# Mutating a nanobody against a Bacillus DUF4183 domain-containing protein

The nanobody covered a surface of its target, a DUF4183 domain-containing protein from Bacillus, where short helical stretches met strands and nonpolar side chains lay among a few charged ones. All structures and binding outcomes here were computed from models of the complex, and none was measured.

Target sequence: MNYKNRYPDCSPKRPLAILLPSHKSVENIMYHAIAKQDQFIYTNSDGLSEYNSSSILSPVEVSYFNLFINGVIQPLNTYQVESGKLTLLSENPPLAHTPITLQFIKLF

Starting binder: QLQLVESGGGLVQAGGSLRLSCTASGSAFMMGWFRQGPGKEREFVAVINIVLGQTYYVDSVKGRFTISRDNAKNTLYLQMNSLKSEDTAVYYCAARPSIFHLGFYWGKGTRVTVSS

Backbone model:
């Protein structure tokens, strides 16, 4: 079963580059720290320079952010972010040496 | 495009209270208040993420200022209690219209003067 356009438009098509959708840009900025015993507050000084850790950005500078503790994403009501400061609000802190990653996403 | 109109500024004694209002002409992803004191840069005061309902405050106003919104009136409020002379500034309503817009649209500002 063949359906053909009767007289297909042979006009020049737009260049292939204009067929690509116009996309927003994404910037991924990550703060990295290691949990210390009984510590609930992490600052820029806790950032691991060997992992090229960013500073802790303000919520007003980014589109959204995620906290990962031991690779597990944390609900937003379990922590607070301010410029240069991460405060953990859970009853118990992470075990010492647990990786902490705070991901900042900027969408343009 | 997005227009913001503030009101509620004025002269108040230290320890007093004021309530600022901001009416927006359209939808916003995030709304809030910034302030600029004499000889200072404009600083963040408080914001609310409209979608998630979360609020953020600068440390110096925590426990004294409360940001809120009346969705029906498309109006943002800042309740300022226990005012200090350091709170003297022009207060600007600010809004981001979408998650893809990192900059703020600004109102014209409303002056708050806290006298001793």
């Amino acid at each position: 079963m063949n359906y053909k356009n009767r007289y297909p438009d042979c006009s020049p098509k737009r260049p292939l580059a204009i067929l690509l959708p116009s996309h927003k840009s994404v910037e991924n900025i990550m703060y990295h720290a290691i949990a210390k015993q009984d510590q609930f507050i992490y600052t820029n000084s806790d950032g691991l320079s060997e992992y090229n850790s960013s500073s802790i950005l303000s919520p007003v500078e980014v589109s959204y952010f995620n906290l990962f503790i031991n690779g597990v994403i944390q609900p937003l009501n379990t922590y607070q972010v301010e410029s240069g400061k991460l405060t953990l609000l859970s009853e118990n802190p992470p075990l010492a040496h647990t990786p902490i990653t705070l991901q900042f996403i900027k969408l343009f | 495009q997005l227009q913001l109109v503030e009101s509620g500024g004025g002269l108040v004694q230290a320890g007093g209270s004021l309530r600022l209002s901001c009416t927006a002409s359209g939808s916003a992803f995030m709304m809030g208040w910034f302030r600029q004191g004499p000889g200072k840069e404009r600083e963040f005061v408080a914001v609310i993420n409209i979608v998630l309902g979360q609020t953020y405050y600068v440390d110096s106003v925590k426990g004294r200022f409360t940001i809120s919104r009346d969705n029906a009136k498309n109006t943002l409020y800042l309740q300022m209690n226990s005012l200090k002379s350091e709170d003297t500034a022009v207060y600007y309503c600010a809004a981001r219209p979408s998650i893809f817009h990192l900059g703020f649209y600004w109102g014209k500002g409303t002056r708050v003067t806290v006298s001793s």

Numbering ran sequentially along each chain, without an antibody scheme. At the start, binder F44, V47 and F104 gathered around target V60, while binder R96, I99, F100 and L102, in the CDR3 loop, reached target V62, S63 and the C-terminal strand. Each mutant was made from the best design so far, called the parent.

## R to H at position 96

Relative to the parent, R to H at position 96 greatly weakened the predicted association with the target. Binder R96 had donated a hydrogen bond to the backbone of target V62. Histidine, shorter and mostly neutral, probably could not replace it, although the mutant could not be placed reliably enough to tell.

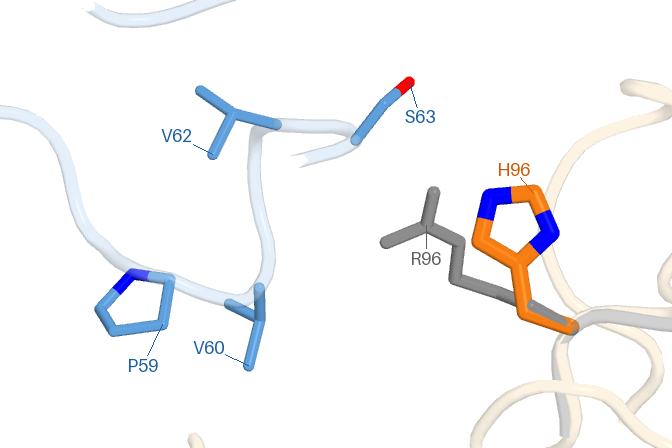
R to H at position 96 on the parent's pose, with the old side chain gray, the new one orange, and target P59, V60, V62 and S63 blue. Throughout, dashed lines are the polar contacts of just the one model drawn; the discussion ignores those that don't recur across predictions.

## F to D at position 29 and Y to R at position 56

The form with F to D at position 29 and Y to R at position 56 was predicted to perform far worse than the parent. Binder F29 had grazed target S63, and Y56 had rested on target P59 and F65. No dependable complex emerged. Putting a charge against that nonpolar pair may have been costly, but either mutation could have been responsible.

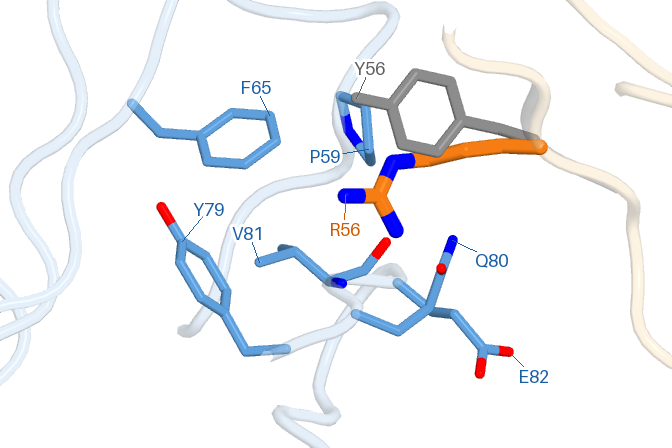
Y to R at position 56 on the parent's pose, near target P59, F65 and E82.

## I to H at position 99

With I to H at position 99, the binder was expected to bind the target less readily. Binder I99 had lain against target S63 and L107, its backbone hydrogen-bonded to S63. The mutant's placement was uncertain, but a flat, polar ring plausibly suited the target leucine less well than a branched hydrocarbon did.

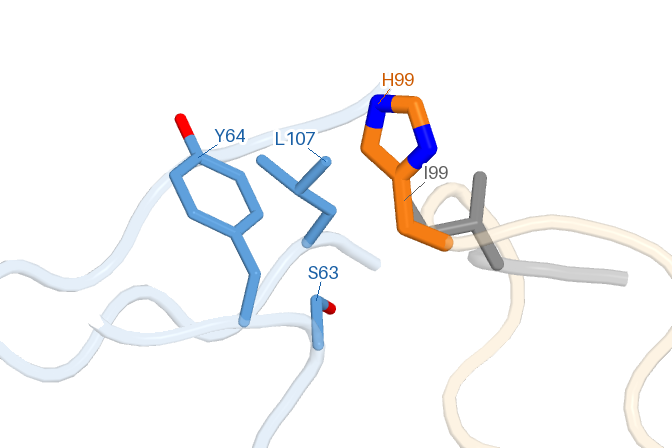
I to H at position 99, with target S63, Y64 and L107.

## V to M at position 47 and I to S at position 99

Once V to M at position 47 and I to S at position 99 were made, the modelled interaction was severely undermined, leaving no trustworthy arrangement. Binder V47 had touched target V60, where methionine may have been too long. Serine also removed most of the carbon that had met target L107. The two effects could not be separated.

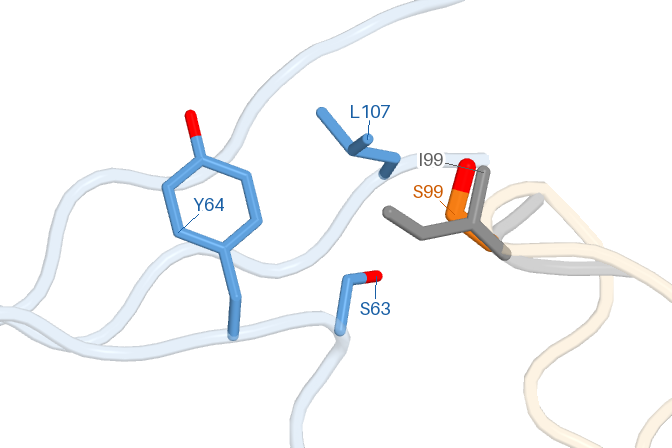
I to S at position 99, with target S63, Y64 and L107.

## R to L at position 96

Relative to the parent, R to L at position 96 sharply weakened the computed association, and the binder's position became unclear. Leucine's side chain had no donor for the backbone of target V62, and nonpolar bulk apparently did not compensate.

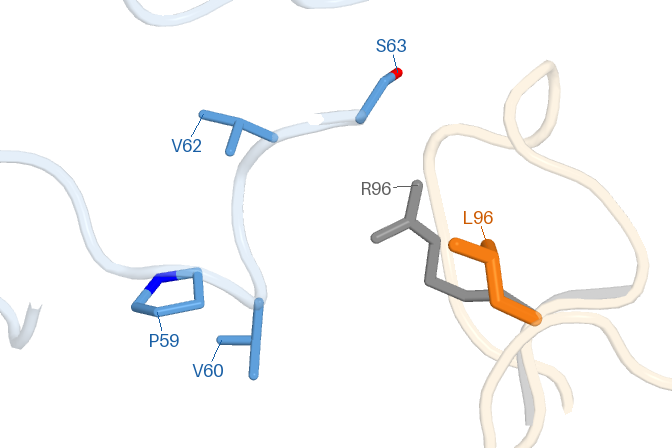
R to L at position 96 on the parent's pose, with target P59, V60, V62 and S63.

## T to L at position 55

Against the target, the form with T to L at position 55 was predicted to perform better than the parent. Binder T55 had only brushed target Q80, and L55 made no lasting contact. Elsewhere, binder M30 settled against target V60, and binder R96 gained a hydrogen bond to that valine's backbone. The benefit therefore seemed indirect, perhaps a small change in how the nanobody sat. This mutant became the parent.

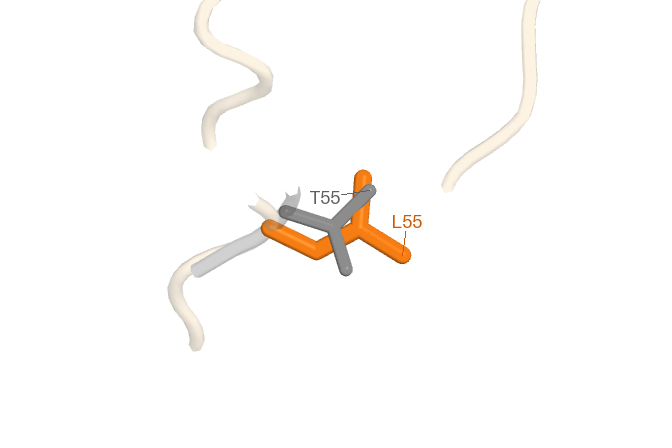
T to L at position 55, with no target residue near enough to draw.

## R to A at position 96

Carrying R to A at position 96, the binder was expected to bind far less readily. In the new parent, R96 had bonded to the backbone of both target V60 and V62. A methyl group could supply neither bond, which probably explained why no convincing complex was found.

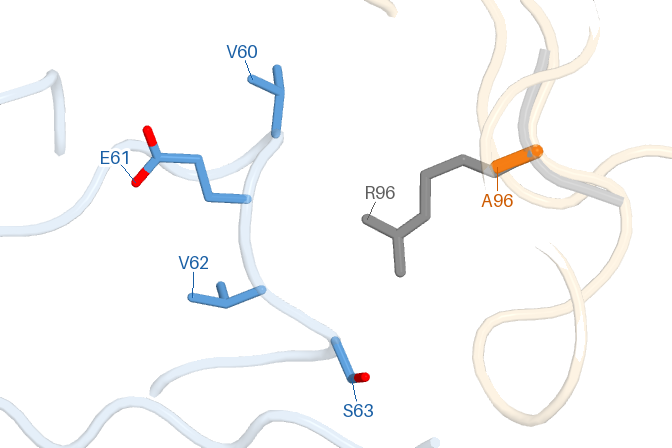
R to A at position 96 on the parent's pose, with target V60 through S63.

## F to M at position 104

Once F to M at position 104 was made, the predicted interaction was badly undermined, and the binding geometry was unresolved. Binder F104 had only skimmed target V60 in this parent, too lightly to explain such a loss. Its ring may instead have supported the shape of CDR3.

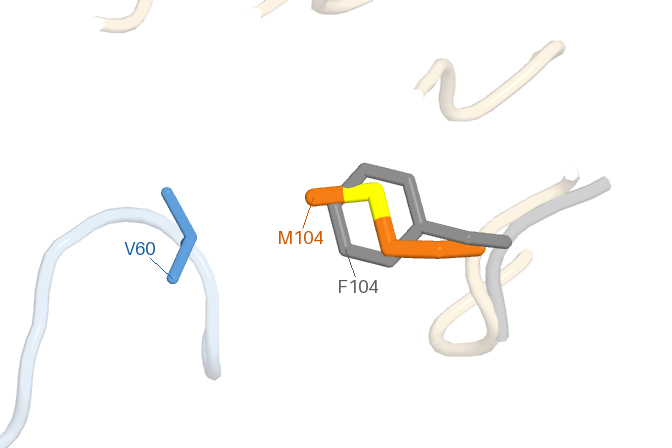
F to M at position 104, beside target V60.

## L to N at position 52

Relative to the parent, L to N at position 52 strengthened the predicted association. Binder L52 had pressed against target L76, whereas N52 hardly reached it, so the contacts did not explain the gain. A polar amide may have been more comfortable at a partly exposed site. The mutant, carrying N52 and L55, became the parent.

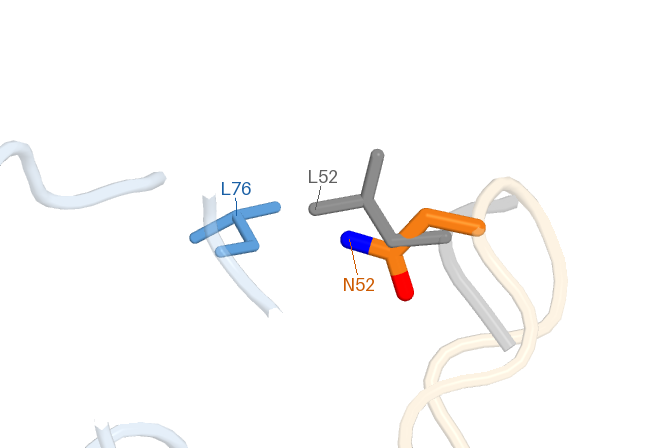
L to N at position 52, beside target L76.

## F to Y at position 100 and L to V at position 102

The form with F to Y at position 100 and L to V at position 102 was computed to perform worse than the parent. Binder Y100 kept the contacts with target K24 and L107 and added target F108. Binder V102 still touched F108 but lost target V62 and K106. Valine's shorter reach was the likelier cause, though it was not tested alone.

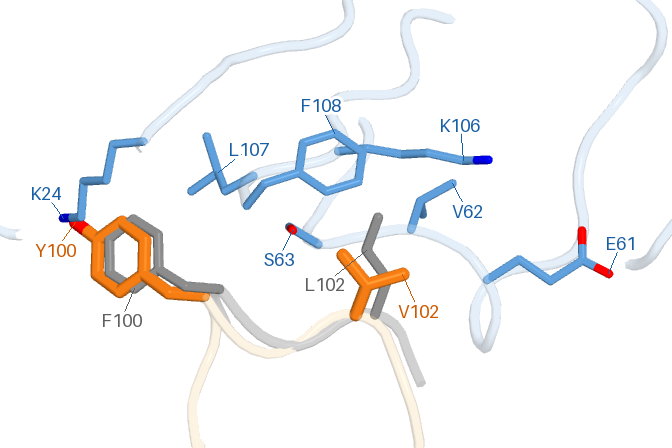
F to Y at position 100 and L to V at position 102, with target K24, V62 and K106 through F108.

## R to E at position 96 and F to V at position 104

With R to E at position 96 and F to V at position 104, the binder was predicted to bind much less readily and had no well-defined placement. Glutamate could not donate hydrogen bonds to the backbone oxygens of target V60 and V62, and valine removed the ring beside V60. Either loss might have sufficed, given the earlier single mutants.

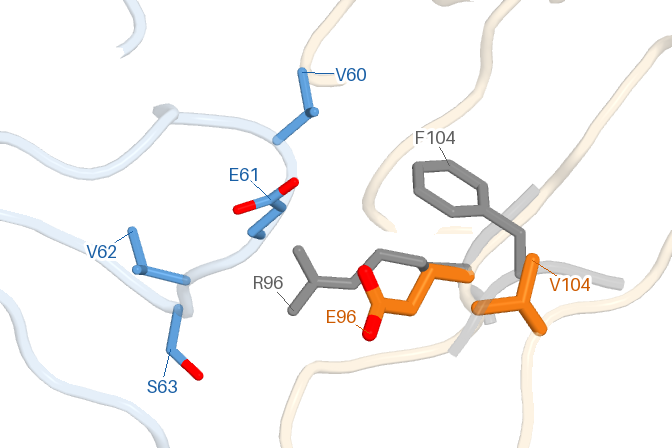
R to E at position 96 and F to V at position 104 on the parent's pose, with target V60 through S63.

## Y to L at position 56 and F to W at position 100

Once Y to L at position 56 and F to W at position 100 were made, the modelled interaction stayed about as in the parent. Binder L56 retained target P59 and also touched target E82, while binder W100 kept target K24 and L107. Binder F104 closed on target V60, but binder R96 lost its bond to that residue. Gains and losses may have cancelled, and the parent was kept.

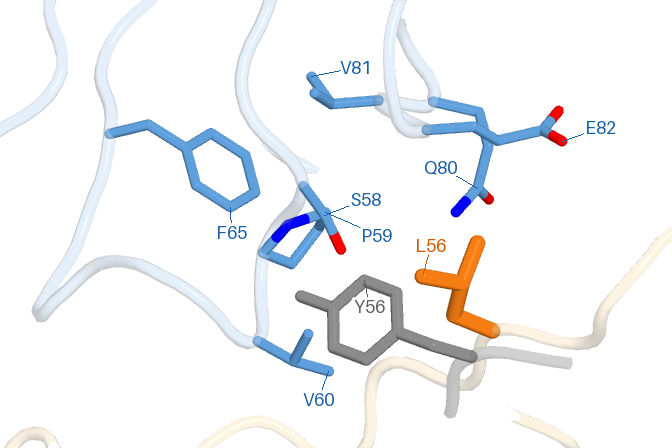
Y to L at position 56, with target P59, V60, F65 and E82.

## F to L at position 104

Relative to the parent, F to L at position 104 greatly weakened the expected association, and no reliable pose was obtained. As with methionine, the ring's faint contact with target V60 did not account for the drop. Together these mutants suggested that hydrophobicity without an aromatic ring was insufficient here.

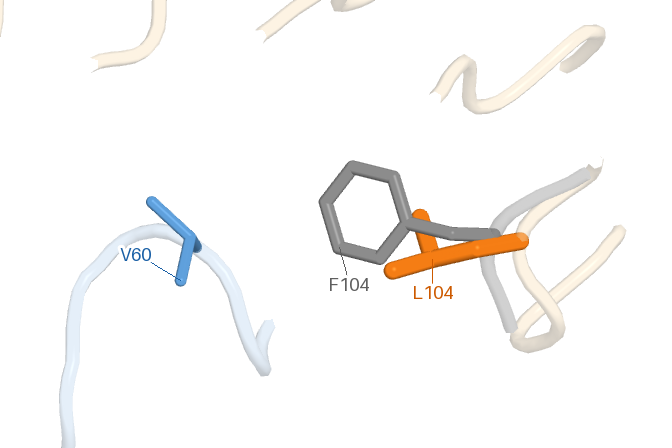
F to L at position 104 on the parent's pose, beside target V60.

## G to D at position 103 and F to W at position 104

Against the target, the form with G to D at position 103 and F to W at position 104 was predicted to outperform the parent. Binder W104 sat firmly against target V60, while binder M30 lost its contact there. Neither glycine nor aspartate at 103 engaged the target steadily. The larger ring offered a plausible explanation, but replacing a flexible glycine could also have steadied the loop. Both mutations passed into the new parent.

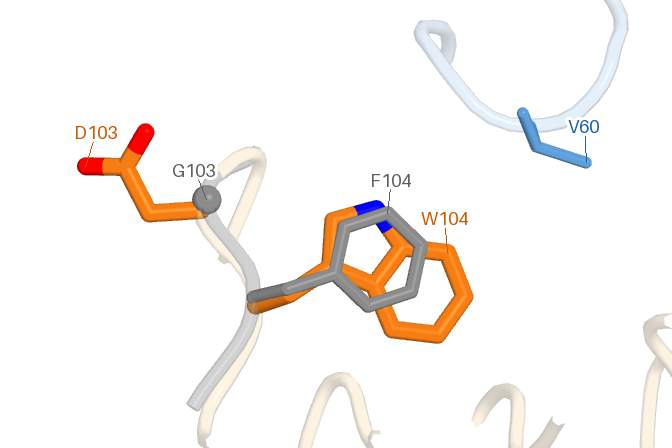
G to D at position 103 and F to W at position 104, with target V60.

## R to K at position 96 and L to I at position 102

Given R to K at position 96 and L to I at position 102, the binder was expected to bind less readily. Binder I102 preserved the contacts with target V62, K106 and F108. Binder K96 bonded to the backbone of target V60 but no longer to V62. This suggested that arginine's branched head mattered beyond its charge, although isoleucine may have contributed to the loss.

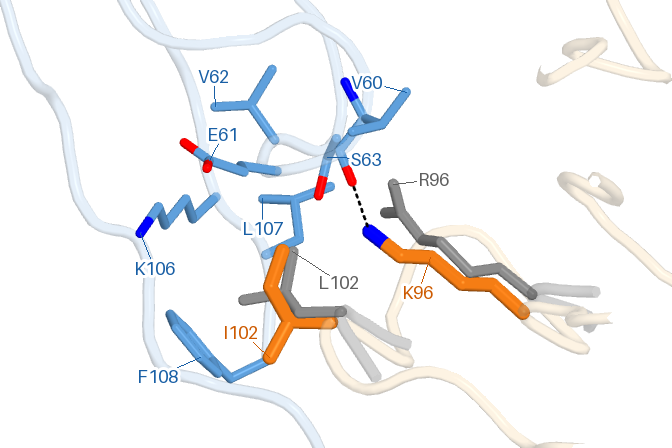
R to K at position 96 and L to I at position 102, with target V60, V62, K106 and F108.

## R to Y at position 96 and F to W at position 100

Once R to Y at position 96 and F to W at position 100 were made, the computed interaction was heavily undermined, with no credible structure to inspect. Binder W100 had been tolerated against target K24 and L107 in an earlier pairing. Suspicion therefore fell on losing arginine's bonds to target V60 and V62.

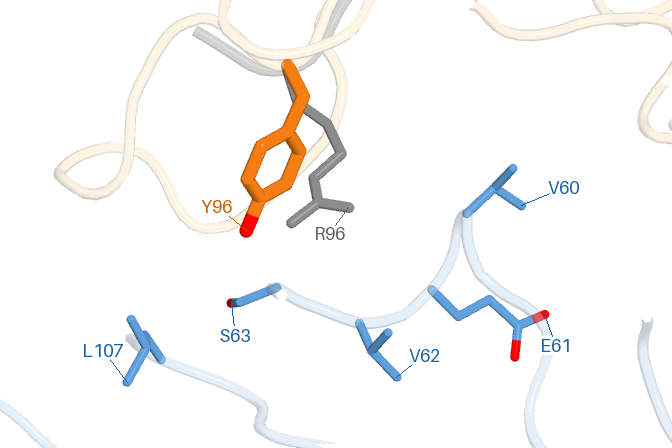
R to Y at position 96 on the parent's pose, with target V60 through S63 and L107.

## M to W at position 31

Relative to the parent, M to W at position 31 did not appreciably alter the predicted association. Neither side chain held a contact with the target, so the added bulk apparently had nothing to grip. The mutation was not carried forward.

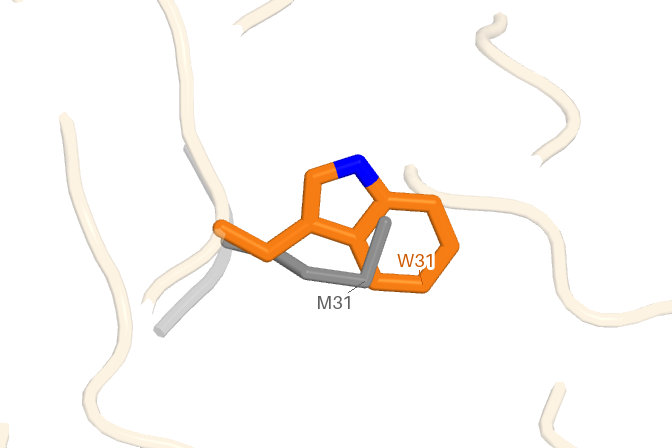
M to W at position 31, with no target residue within drawing range.

## F to N at position 100 and L to V at position 102

The form with F to N at position 100 and L to V at position 102 was predicted to perform far worse than the parent. Binder N100 touched target L107 but lost target K24, and binder V102 again kept only target F108. The drop exceeded that seen with Y100 and V102, hinting that a ring at 100 mattered, though the parents differed.

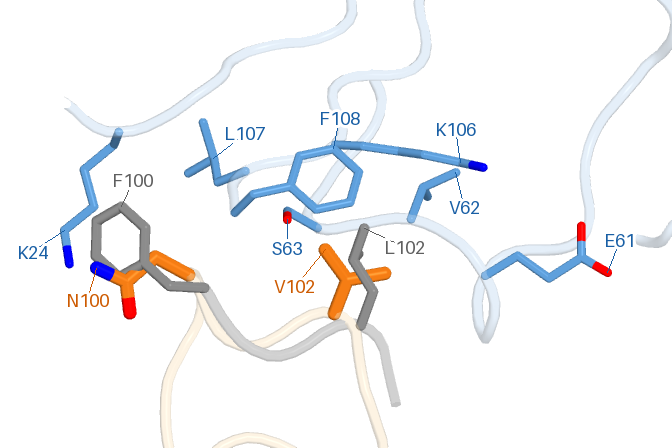
F to N at position 100 and L to V at position 102, with target K24, V62 and K106 through F108.

## A to T at position 28

With A to T at position 28, the binder was expected to bind about as before. Neither residue made a persistent contact with the target, which probably left the added hydroxyl and methyl groups with little influence. The parent was retained.

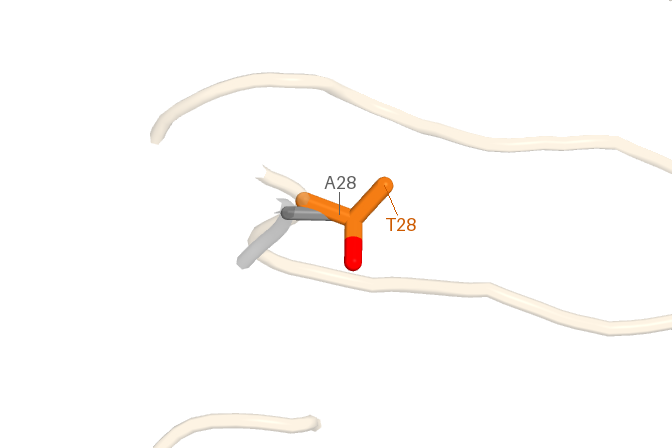
A to T at position 28, with no target residue close enough to show.

## The final design

The best design combined L to N at position 52, T to L at position 55, G to D at position 103 and F to W at position 104. It was predicted to bind far better than the starting nanobody, with moderate confidence in the modelled interface.

Final binder: QLQLVESGGGLVQAGGSLRLSCTASGSAFMMGWFRQGPGKEREFVAVINIVNGQLYYVDSVKGRFTISRDNAKNTLYLQMNSLKSEDTAVYYCAARPSIFHLDWYWGKGTRVTVSS

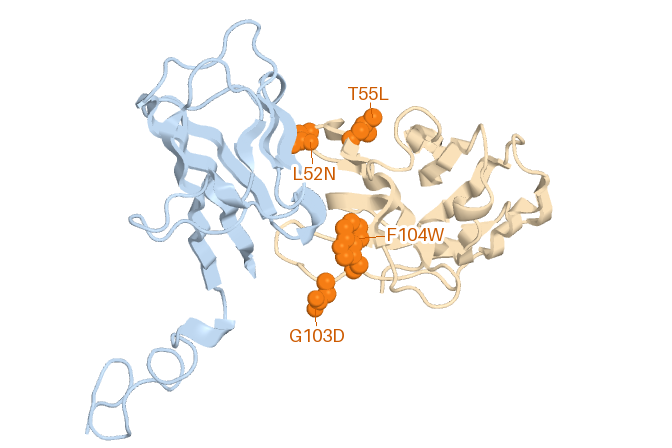
The whole final complex, with the target pale blue, the binder pale orange and the side chains that differ from the start as orange spheres.

## What this target wants from a binder

The predictions favored arginine at binder position 96, donating hydrogen bonds to the backbone of target V60 and V62. They also favored nonpolar cover for the V60 side chain, supplied by binder F44, V47, Y56 and an aromatic residue at 104, best as tryptophan alongside D103. Along the target's C-terminal strand, they favored binder I99 and an aromatic residue at 100 against L107, with binder L102 spanning target V62, K106 and F108.

Binder N52 and L55 each helped despite little or no direct contact. Binder Q54 lay against target L76, and binder K62 formed a salt bridge with target E82 near the like-charged binder D59, but none of those three binder residues was varied.

The mutations to avoid, by these predictions, were replacing binder R96, removing the ring at 104 and putting a polar residue at 99. Shortening L102, placing a small polar residue at 100 and introducing charges at 29 and 56 also looked unfavorable, though that evidence came only from paired mutations.